Our starting design is a nanobody of 121 residues, modelled against a largely helical DUF1871 family protein from Sphingomonas. The structures are computed, and every binding effect we discuss, however plausible, is only a prediction.

Here is the target: MIPKLEAIKHLFLHEWDPIGVVEFPEAADEYDSYALRVFTALHSGATEQDIADYLTWLELDHMGLSVSSGRSEAIACKVIEIHASVPSA

And here is the starting binder: QVQLQESGGGLVQPGGSLRLSCAASGRGFSTRIASWFRQAPGKEREFVATAFATGALTFYADSVQGRFTVSRDNAKNTVYLQMNSLKPEDTAVYYCAIASKRYTSGGYDYWGQGTQVTVSS

Structure prediction before any mutation:
């Protein structure tokens, strides 16, 4: 268990959740691959803007959804806060 | 205002490797998403890979995951696509594209002319 990664997974499922799967236990891991990718990228120097753009890309181009830019930036801000305050190990 | 030129395409045997480059001229490359697309004869253009502005985040189509690596060098205004373990189904014209300045509106503002990749025995 990696606390920082688990915090990002929880954030994506409970606060981002663009498809609305949080109420379906069988889909609780729906965003885990995205969370892992973001976690890894933070250690390679990803910026808040990279993360916001990535989330918007996923919504628009991968999931085919409409988005507001404010949502992706809000979640990216929380990812940065998790990165700064939650231990990796 | 950004002009893109792909290079590095060619003929290669199955299992081979190629490295594509996309050189950008003009301003704004280093702050924008850069992507690779491809189009095979008779098919719709399809997404291949994306490098986000710093290059620390990337995304790949399932069909190329594990075989292709996208990267970028913002000092040289260049995005790369390393293609390994090439298969005949990778045969296509490969295009680089630069996303809109405000990505939240979607779409790609600039496209290259394409470089042909042919994978054949």
């Amino acid at each position: 268990m990696i606390p920082k990664l688990e915090a990002i997974k929880h954030l994506f499922l409970h606060e981002w959740d663009p498809i609305g799967v949080v109420e379906f236990p069988e889909a609780a891991d729906e965003y885990d691959s995205y969370a892992l990718r973001v976690f890894t990228a933070l250690h390679s120097g990803a910026t808040e803007q990279d993360i916001a753009d990535y989330l918007t890309w996923l919504e628009l181009d991968h999931m085919g959804l409409s988005v507001s830019s404010g949502r992706s930036e809000a979640i990216a801000c929380k990812v940065i806060e998790i990165h700064a305050s939650v231990p990796s190990a | 205002q950004v002009q893109l030129q792909e290079s590095g395409g060619g003929l290669v045997q199955p299992g081979g490797s190629l490295r594509l480059s996309c050189a950008a001229s003009g301003r704004g490359f280093s702050t924008r998403i850069a992507s690779w697309f491809r189009q095979a004869p008779g098919k719709e253009r399809e997404f291949v890979a994306t490098a986000f502005a710093t290059g620390a985040l990337t995304f790949y189509a399932d069909s190329v995951q594990g075989r292709f690596t996208v990267s970028r060098d913002n000092a040289k205004n260049t995005v790369y696509l390393q293609m390994n373990s090439l298969k005949p189904e990778d045969t296509a014209v490969y295009y680089c594209a630069i996303a809109s300045k405000r990505y939240t509106s979607g779409g790609y503002d600039y496209w290259g002319q394409g470089t042909q990749v042919t994978v054949s025995s």

We number straight along each chain, without an antibody scheme. The binder sits mainly on its CDR2 loop, which lies across the target helix carrying Asp50, Asp53, Tyr54 and Trp57. CDR1 contributes Ile33, the framework Phe47, and CDR3 Tyr103. Swaps are always in the binder, and each step builds on the current lead, the best design so far.

We begin with Phe52Leu + Ala53Pro + Leu57Met + Tyr108Val. In CDR2, Phe52 rests on the target's Asp53, Tyr54 and Trp57, Ala53 makes a backbone hydrogen bond to target Asp50, and Leu57 nestles among target Arg37, Ala41, Asp50, Ile51 and Tyr54. Tyr108, in CDR3, grazes target Trp57. The set is predicted to make a far looser binder. No reliable placement emerges, and we cannot single out a culprit.

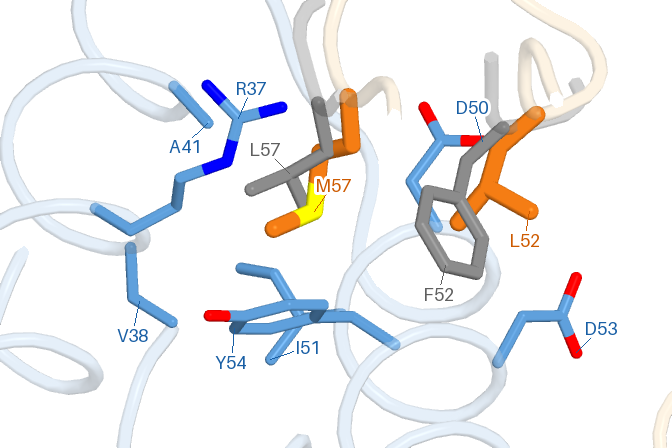
Leu57Met and Phe52Leu near target Arg37, Ala41, Asp53 and Tyr54, with old side chains gray, new ones orange and target residues blue. Here and below, any dashes link polar atoms that lie close in one sampled model; the description keeps to bonds found in a majority of the models.

Next is Phe52Leu + Ala53Gly, changing the ring beside target Trp57 and the residue bonded to target Asp50. We drop this variant, as it is predicted to bind far worse. Its position is uncertain. Leucine lacks the flat aromatic face, and glycine may loosen the loop.

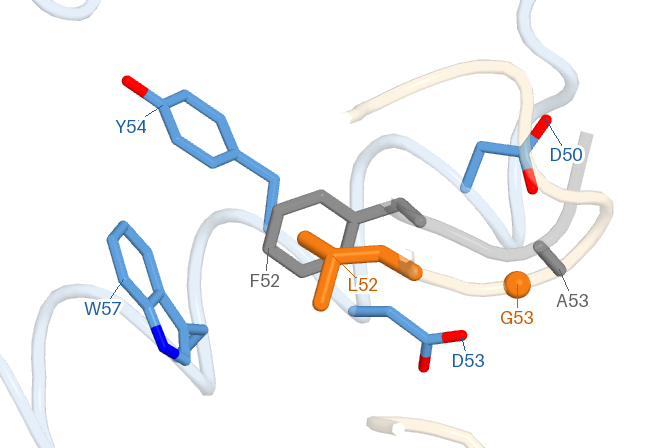
Phe52Leu and Ala53Gly with target Asp50, Asp53, Tyr54 and Trp57.

Now take Thr54Arg + Leu57Ile + Tyr103Asn + Gly106Ile. Thr54 hydrogen-bonds to target Asp50 through backbone and side chain, and Leu57 sits by target Ala41. Tyr103 leans on target Trp57 and bonds to target Asp61, while Gly106 brushes target Leu60. The computed call is a large loss. The complex is unresolved, perhaps because both loops lose well-fitted polar anchors at once.

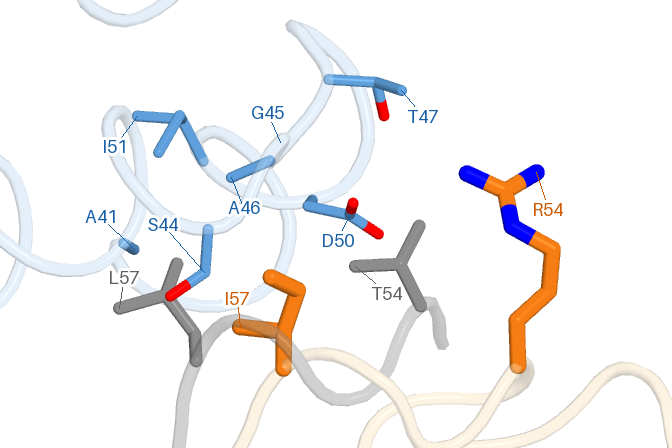
Leu57Ile and Thr54Arg with target Ala41, Thr47, Asp50 and Ile51.

Then comes Ala53Pro + Ala56Val. Ala53 has its backbone bond to target Asp50, and Ala56 touches target Ser44 and Ala46, where a helix turns into a loop. The prediction is an improvement on the current lead, so both swaps go forward. Proline gives up the hydrogen bond but lies against target Asp50 and Asp53, and valine also reaches target Ala41. A stiffer loop or fuller packing could explain the gain.

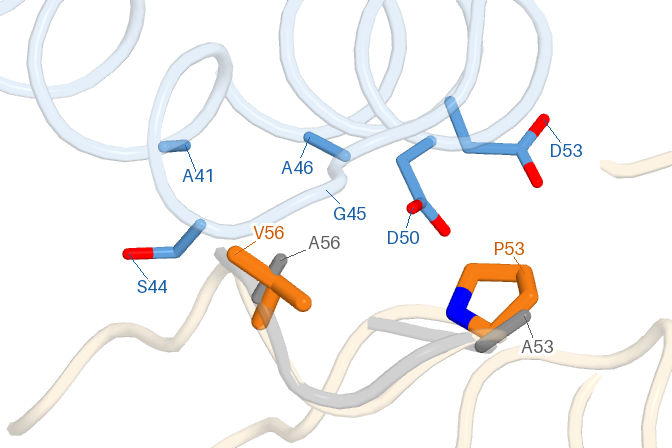
Ala56Val and Ala53Pro with target Ala41, Ser44, Ala46, Asp50 and Asp53.

From there we try Pro53Leu + Leu57Glu. Pro53 lies on target Asp50 and Asp53, and Leu57 occupies its niche beside target Ile51 and Tyr54. This pair likely binds far more loosely than the current lead. It finds no dependable pose. Glutamate would put a negative charge in a partly greasy site near target Asp50, and leucine removes proline's restraint.

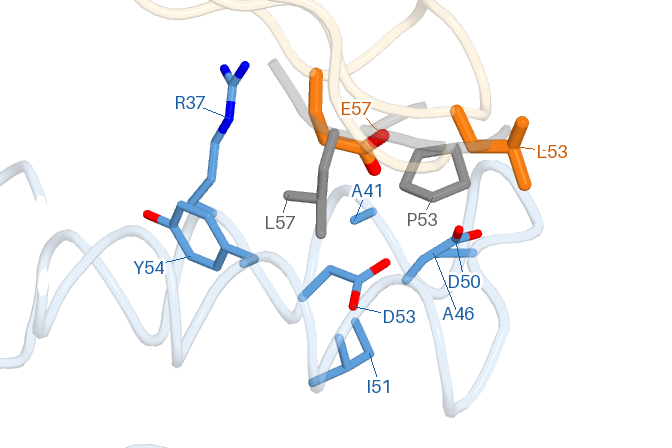
Leu57Glu and Pro53Leu with target Arg37, Asp50, Ile51, Asp53 and Tyr54.

Consider Phe52Ser + Leu57Gln + Ser105Pro + Gly106Phe. Phe52 and Leu57 both meet target Tyr54; in CDR3, Ser105 and Gly106 skim target Leu60, and Gly106 also target Asp61. The variant is expected to bind far worse, and we discard it. The docking is unsettled. Making two central hydrophobic side chains polar is a plausible cause, though CDR3 may also be distorted.

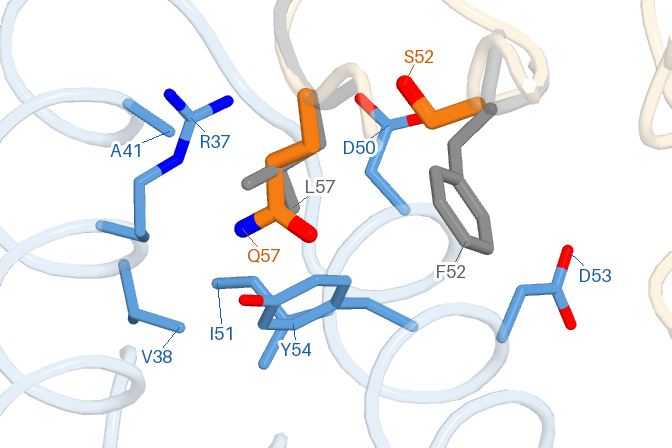
Leu57Gln and Phe52Ser, laid onto the earlier pose, with target Arg37, Ala41, Asp53 and Tyr54.

The next step is Thr50Trp + Phe52Met + Pro53Lys + Thr54Arg, all in CDR2. Thr50 and Phe52 touch target Trp57, while Pro53 and Thr54 hold target Asp50. The predicted result is a heavy loss, with no trustworthy complex. Positive charges look attractive opposite aspartates, but these long side chains probably cannot reproduce the close fit.

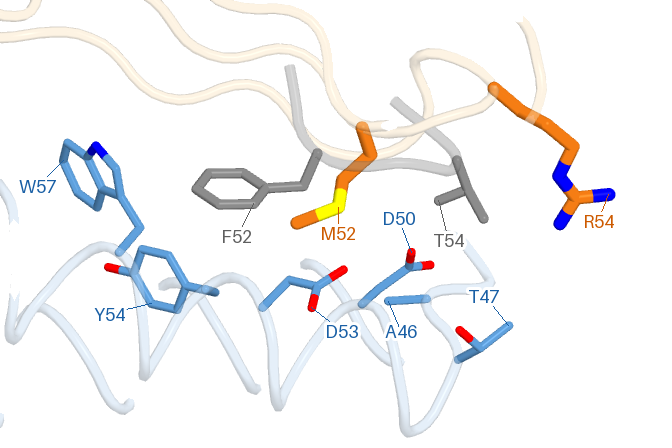
Phe52Met and Thr54Arg with target Thr47, Asp50, Asp53, Tyr54 and Trp57.

Now Ile33Pro + Val56Lys. Ile33 sits against target Asp53, and Val56 against target Ala41, Ser44 and Ala46. The model reports a steep regression from the current lead and cannot place the binder firmly. Proline may disturb the backbone at the end of CDR1, though this pair cannot separate its effect from lysine's.

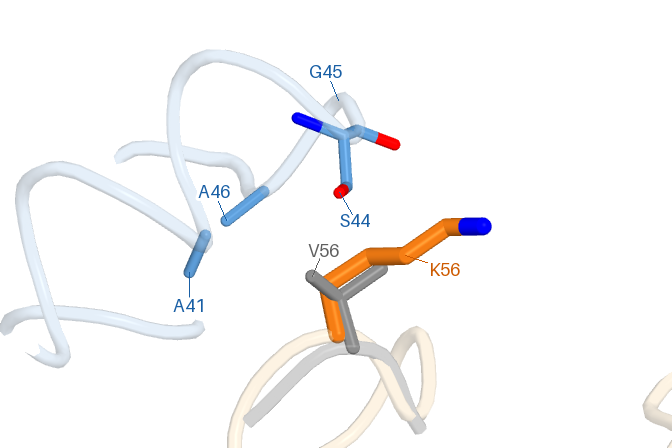
Val56Lys with target Ala41, Ser44, Gly45 and Ala46.

We move to Leu57Thr + Tyr103Thr. Leu57 fills the site by target Ile51, and Tyr103 covers target Trp57 and Leu60 while bonding to target Asp61. The swaps likely give a much looser binder. No clear pose survives, presumably because threonine is too short for either job.

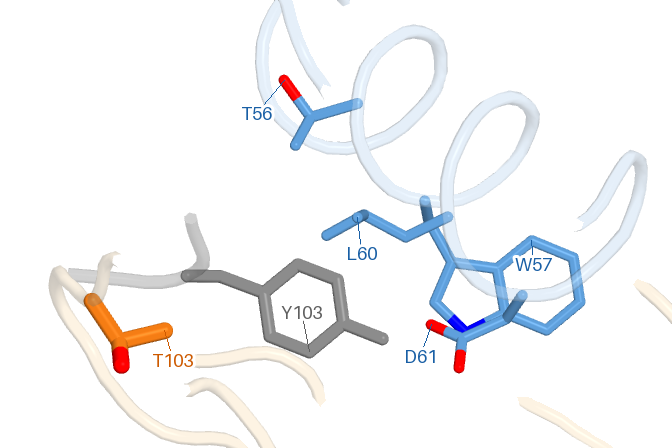
Tyr103Thr, laid onto the earlier pose, with target Thr56, Trp57, Leu60 and Asp61.

Here is Ile33Val + Thr104Ile. Ile33 contacts target Asp53, and Thr104 lightly touches target Thr56, Leu60 and Val67. This one is dropped, with far worse predicted binding. Its placement is doubtful, and the old contacts do not explain so large an effect from such modest swaps.

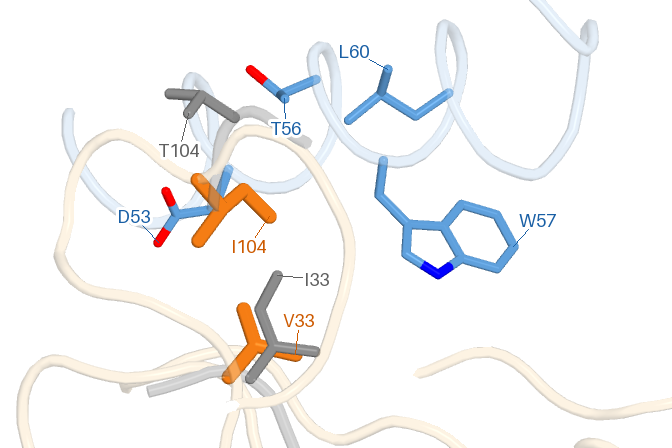
Ile33Val and Thr104Ile with target Asp53, Thr56, Trp57 and Leu60.

Next, Ile33Leu + Leu57Arg. Ile33 again starts on target Asp53, and Leu57 between target Arg37 and Tyr54. The computed verdict is a large loss, without a credible pose. Arginine would bring bulk and like charge next to target Arg37, and the branching of Ile33 may matter too.

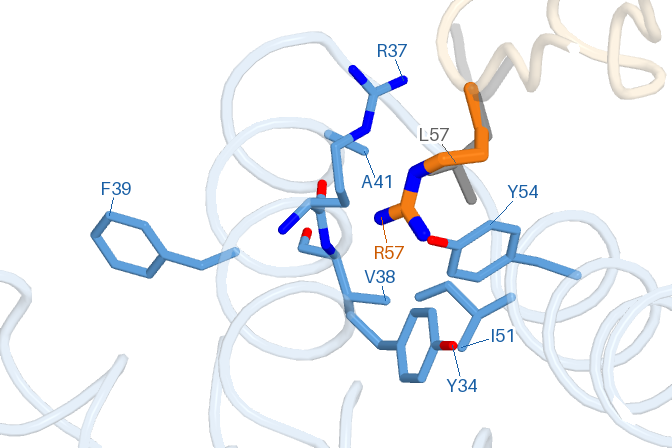
Leu57Arg, laid onto the earlier pose, with target Arg37, Val38, Ala41, Ile51 and Tyr54.

Now Thr31Asp + Phe59Gln. Thr31, in CDR1, has no lasting contact, while Phe59, in CDR2, lies against target Trp57, Leu58 and His62. The pair is predicted to improve on the current lead and takes its place. Asp31 makes a backbone hydrogen bond to target Gln49, and Gln59 bonds to target Arg37 while still touching target Trp57. The binder's Thr50 slips off that tryptophan, but the new polar links may more than compensate.

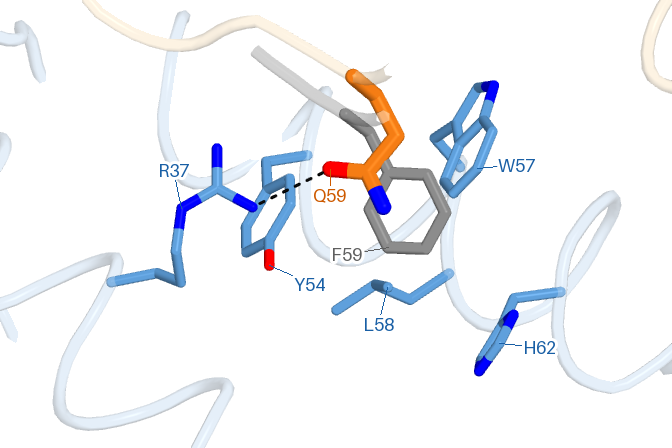
Phe59Gln with target Arg37, Tyr54, Trp57, Leu58 and His62.

We turn to Val56Lys + Arg102His. Val56 touches target Ala41, Ser44 and Ala46; Arg102, in CDR3, has no steady partner. This likely makes a looser binder than the current lead. Lys56 keeps target Ser44 and Ala46 but loses Ala41, and His102 finds no steady partner either. The lost contact might matter, as might removing a positive charge near an acidic surface.

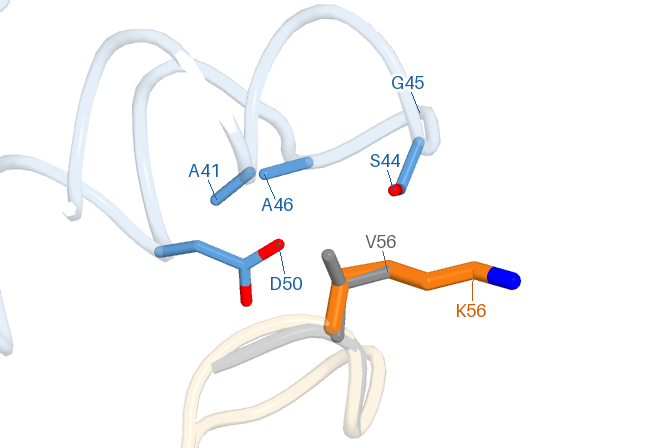
Val56Lys with target Ala41, Ser44, Gly45, Ala46 and Asp50.

Then Val56Ile + Thr58Leu. Val56 sits at the same target helix end, and Thr58 makes a backbone hydrogen bond to target Arg37. The variant shows no real gain or loss in predicted binding, so the current lead stays. Ile56 adds target Gly45 to little apparent effect, and Leu58 keeps the bond, which needs no particular side chain.

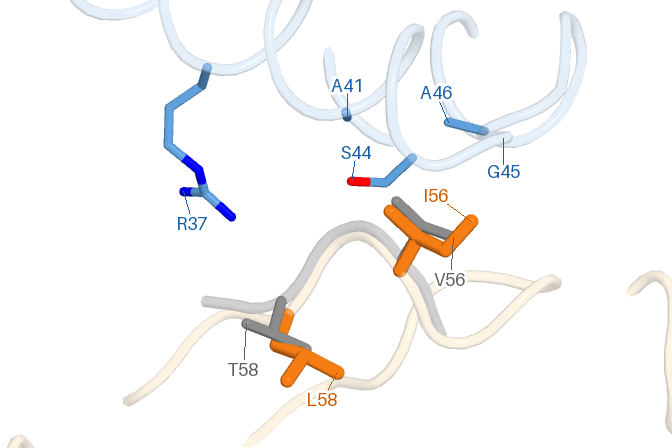
Val56Ile and Thr58Leu with target Arg37, Ala41, Ser44, Gly45 and Ala46.

Now take Thr50Ile + Val56Lys + Gln59Phe + Ala99Gly. Thr50 only grazes target Trp57, Val56 lies by target Ala41 and Ser44, and Gln59 bonds to target Arg37 and touches target Trp57. Ala99, in CDR3, has no steady contact. The predicted call is a gain, and all four swaps go forward.

Ile50 now presses on target Trp57, and the restored Phe59 meets target Tyr54, Trp57 and His62. Lys56 runs along target Ser44, Gly45 and Ala46, while Gly99 stays out of contact. Elsewhere, Phe52 gains target Asp50, Tyr103 gains target Asp53, and Thr104 gains target Ala52. Better burial of the tryptophan is a reasonable explanation, though no swap is isolated. Lys56 is evidently tolerated here, which casts suspicion on its earlier companions, Pro33 and His102.

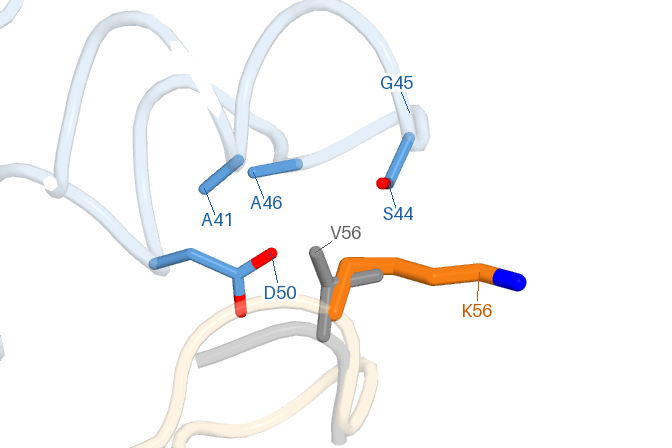
Val56Lys with target Ala41, Ser44, Gly45, Ala46 and Asp50.

Next is Phe52Gln + Lys56Thr. Phe52 spans target Asp50, Asp53, Tyr54 and Trp57, and Lys56 follows the target from Ser44 to Ala46. The model puts this far behind the current lead, with no secure pose. Since position 56 has accepted varied side chains, losing the ring is the likelier cause.

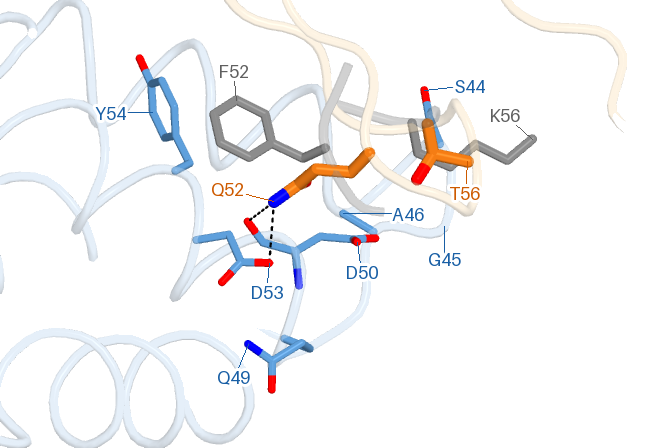
Lys56Thr and Phe52Gln with target Ser44, Ala46, Asp50, Asp53 and Tyr54.

Ile50Thr + Pro53Ala restores two starting residues. Ile50 rests on target Trp57, and Pro53 on target Asp50 and Asp53. The pair likely makes a far looser binder. Thr50 hardly reaches the tryptophan, and Ala53 regains its backbone bond to target Asp50. Leu57 picks up target Ile51 and Phe59 target Leu58, but Phe52 loses target Asp50 and Thr54 loses target Thr47. Snug packing seems worth more here than that hydrogen bond.

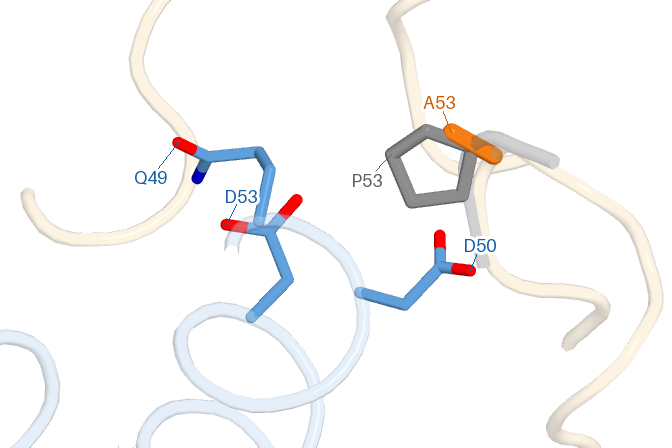
Pro53Ala with target Gln49, Asp50 and Asp53.

Now Phe52Tyr + Lys56Asn. Phe52 sits against the target helix by Tyr54 and Trp57, and Lys56 by target Gly45. We drop the variant for far worse predicted binding. Its pose is uncertain. Tyrosine keeps the ring, so there may be no room for its hydroxyl, although asparagine could share the blame.

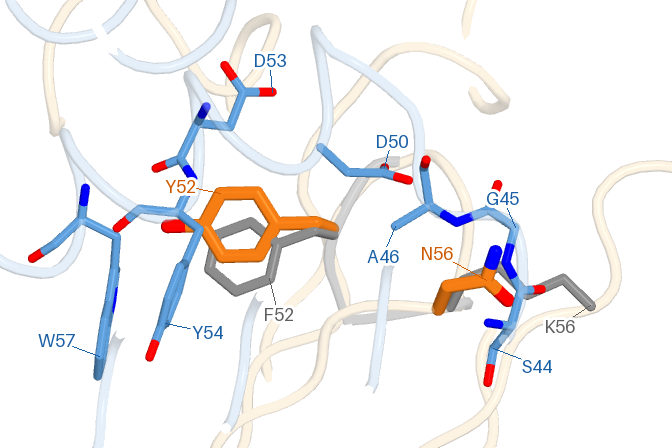
Phe52Tyr and Lys56Asn, laid onto the earlier pose, with target Ser44, Ala46, Asp50, Tyr54 and Trp57.

Then Phe52Leu + Gly106Asn. Phe52 covers the target from Asp50 to Trp57, and Gly106 just brushes target Leu60. The computed call is a large loss, again with no convincing placement. Leucine probably underfills the site, and the CDR3 turn may need glycine's flexibility.

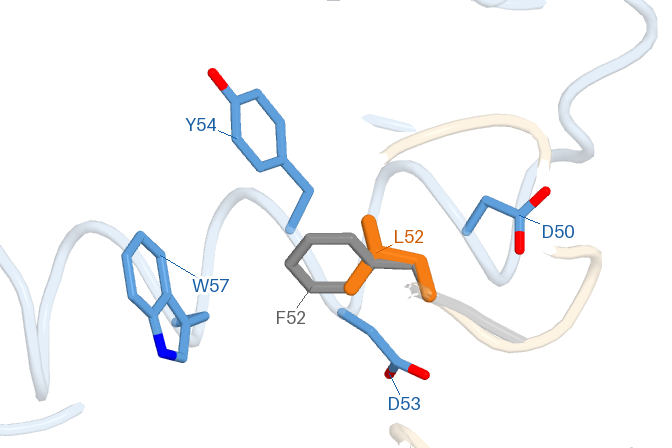
Phe52Leu, laid onto the earlier pose, with target Asp50, Asp53, Tyr54 and Trp57.

The best design overall therefore differs from the start by Thr31Asp + Thr50Ile + Ala53Pro + Ala56Lys + Ala99Gly. It is predicted to bind far better than the start, with a confidently modelled interface.

Its sequence is: QVQLQESGGGLVQPGGSLRLSCAASGRGFSDRIASWFRQAPGKEREFVAIAFPTGKLTFYADSVQGRFTVSRDNAKNTVYLQMNSLKPEDTAVYYCAIGSKRYTSGGYDYWGQGTQVTVSS

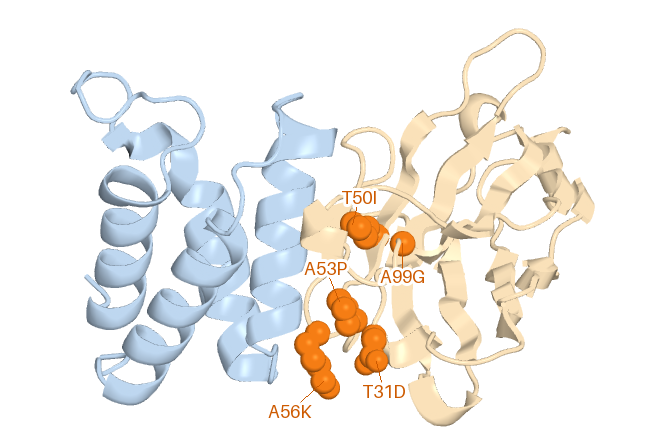
The whole final complex, target pale blue and binder pale orange, with side chains that differ from the start as orange spheres.

So what does this target want? The predictions favor a hydrophobic collar around its Trp57, built from the binder's Phe47, Ile50, Phe52 and Tyr103, with Phe59 alongside, though glutamine also served there. They favor compact Pro53 and hydrogen-bonding Thr54 against target Asp50, Ile33 against target Asp53, and Leu57 in the niche by target Ala41 and Tyr54. At the edges, the binder's backbone at 58 bonds to target Arg37 and Tyr103 to target Asp61, while in the final model Arg102 forms a salt bridge and Thr104 a hydrogen bond with target Glu73. Positions 56 and 58 leave some freedom.

The predictions argue against replacing Phe52, Leu57 or Ile33, even conservatively, against shrinking Tyr103 or enlarging Gly106, and against long charged side chains at 53 and 54. Those swaps always came with others, so each warning is an inference, but together they favor keeping this closely fitted core and filling the gaps around it.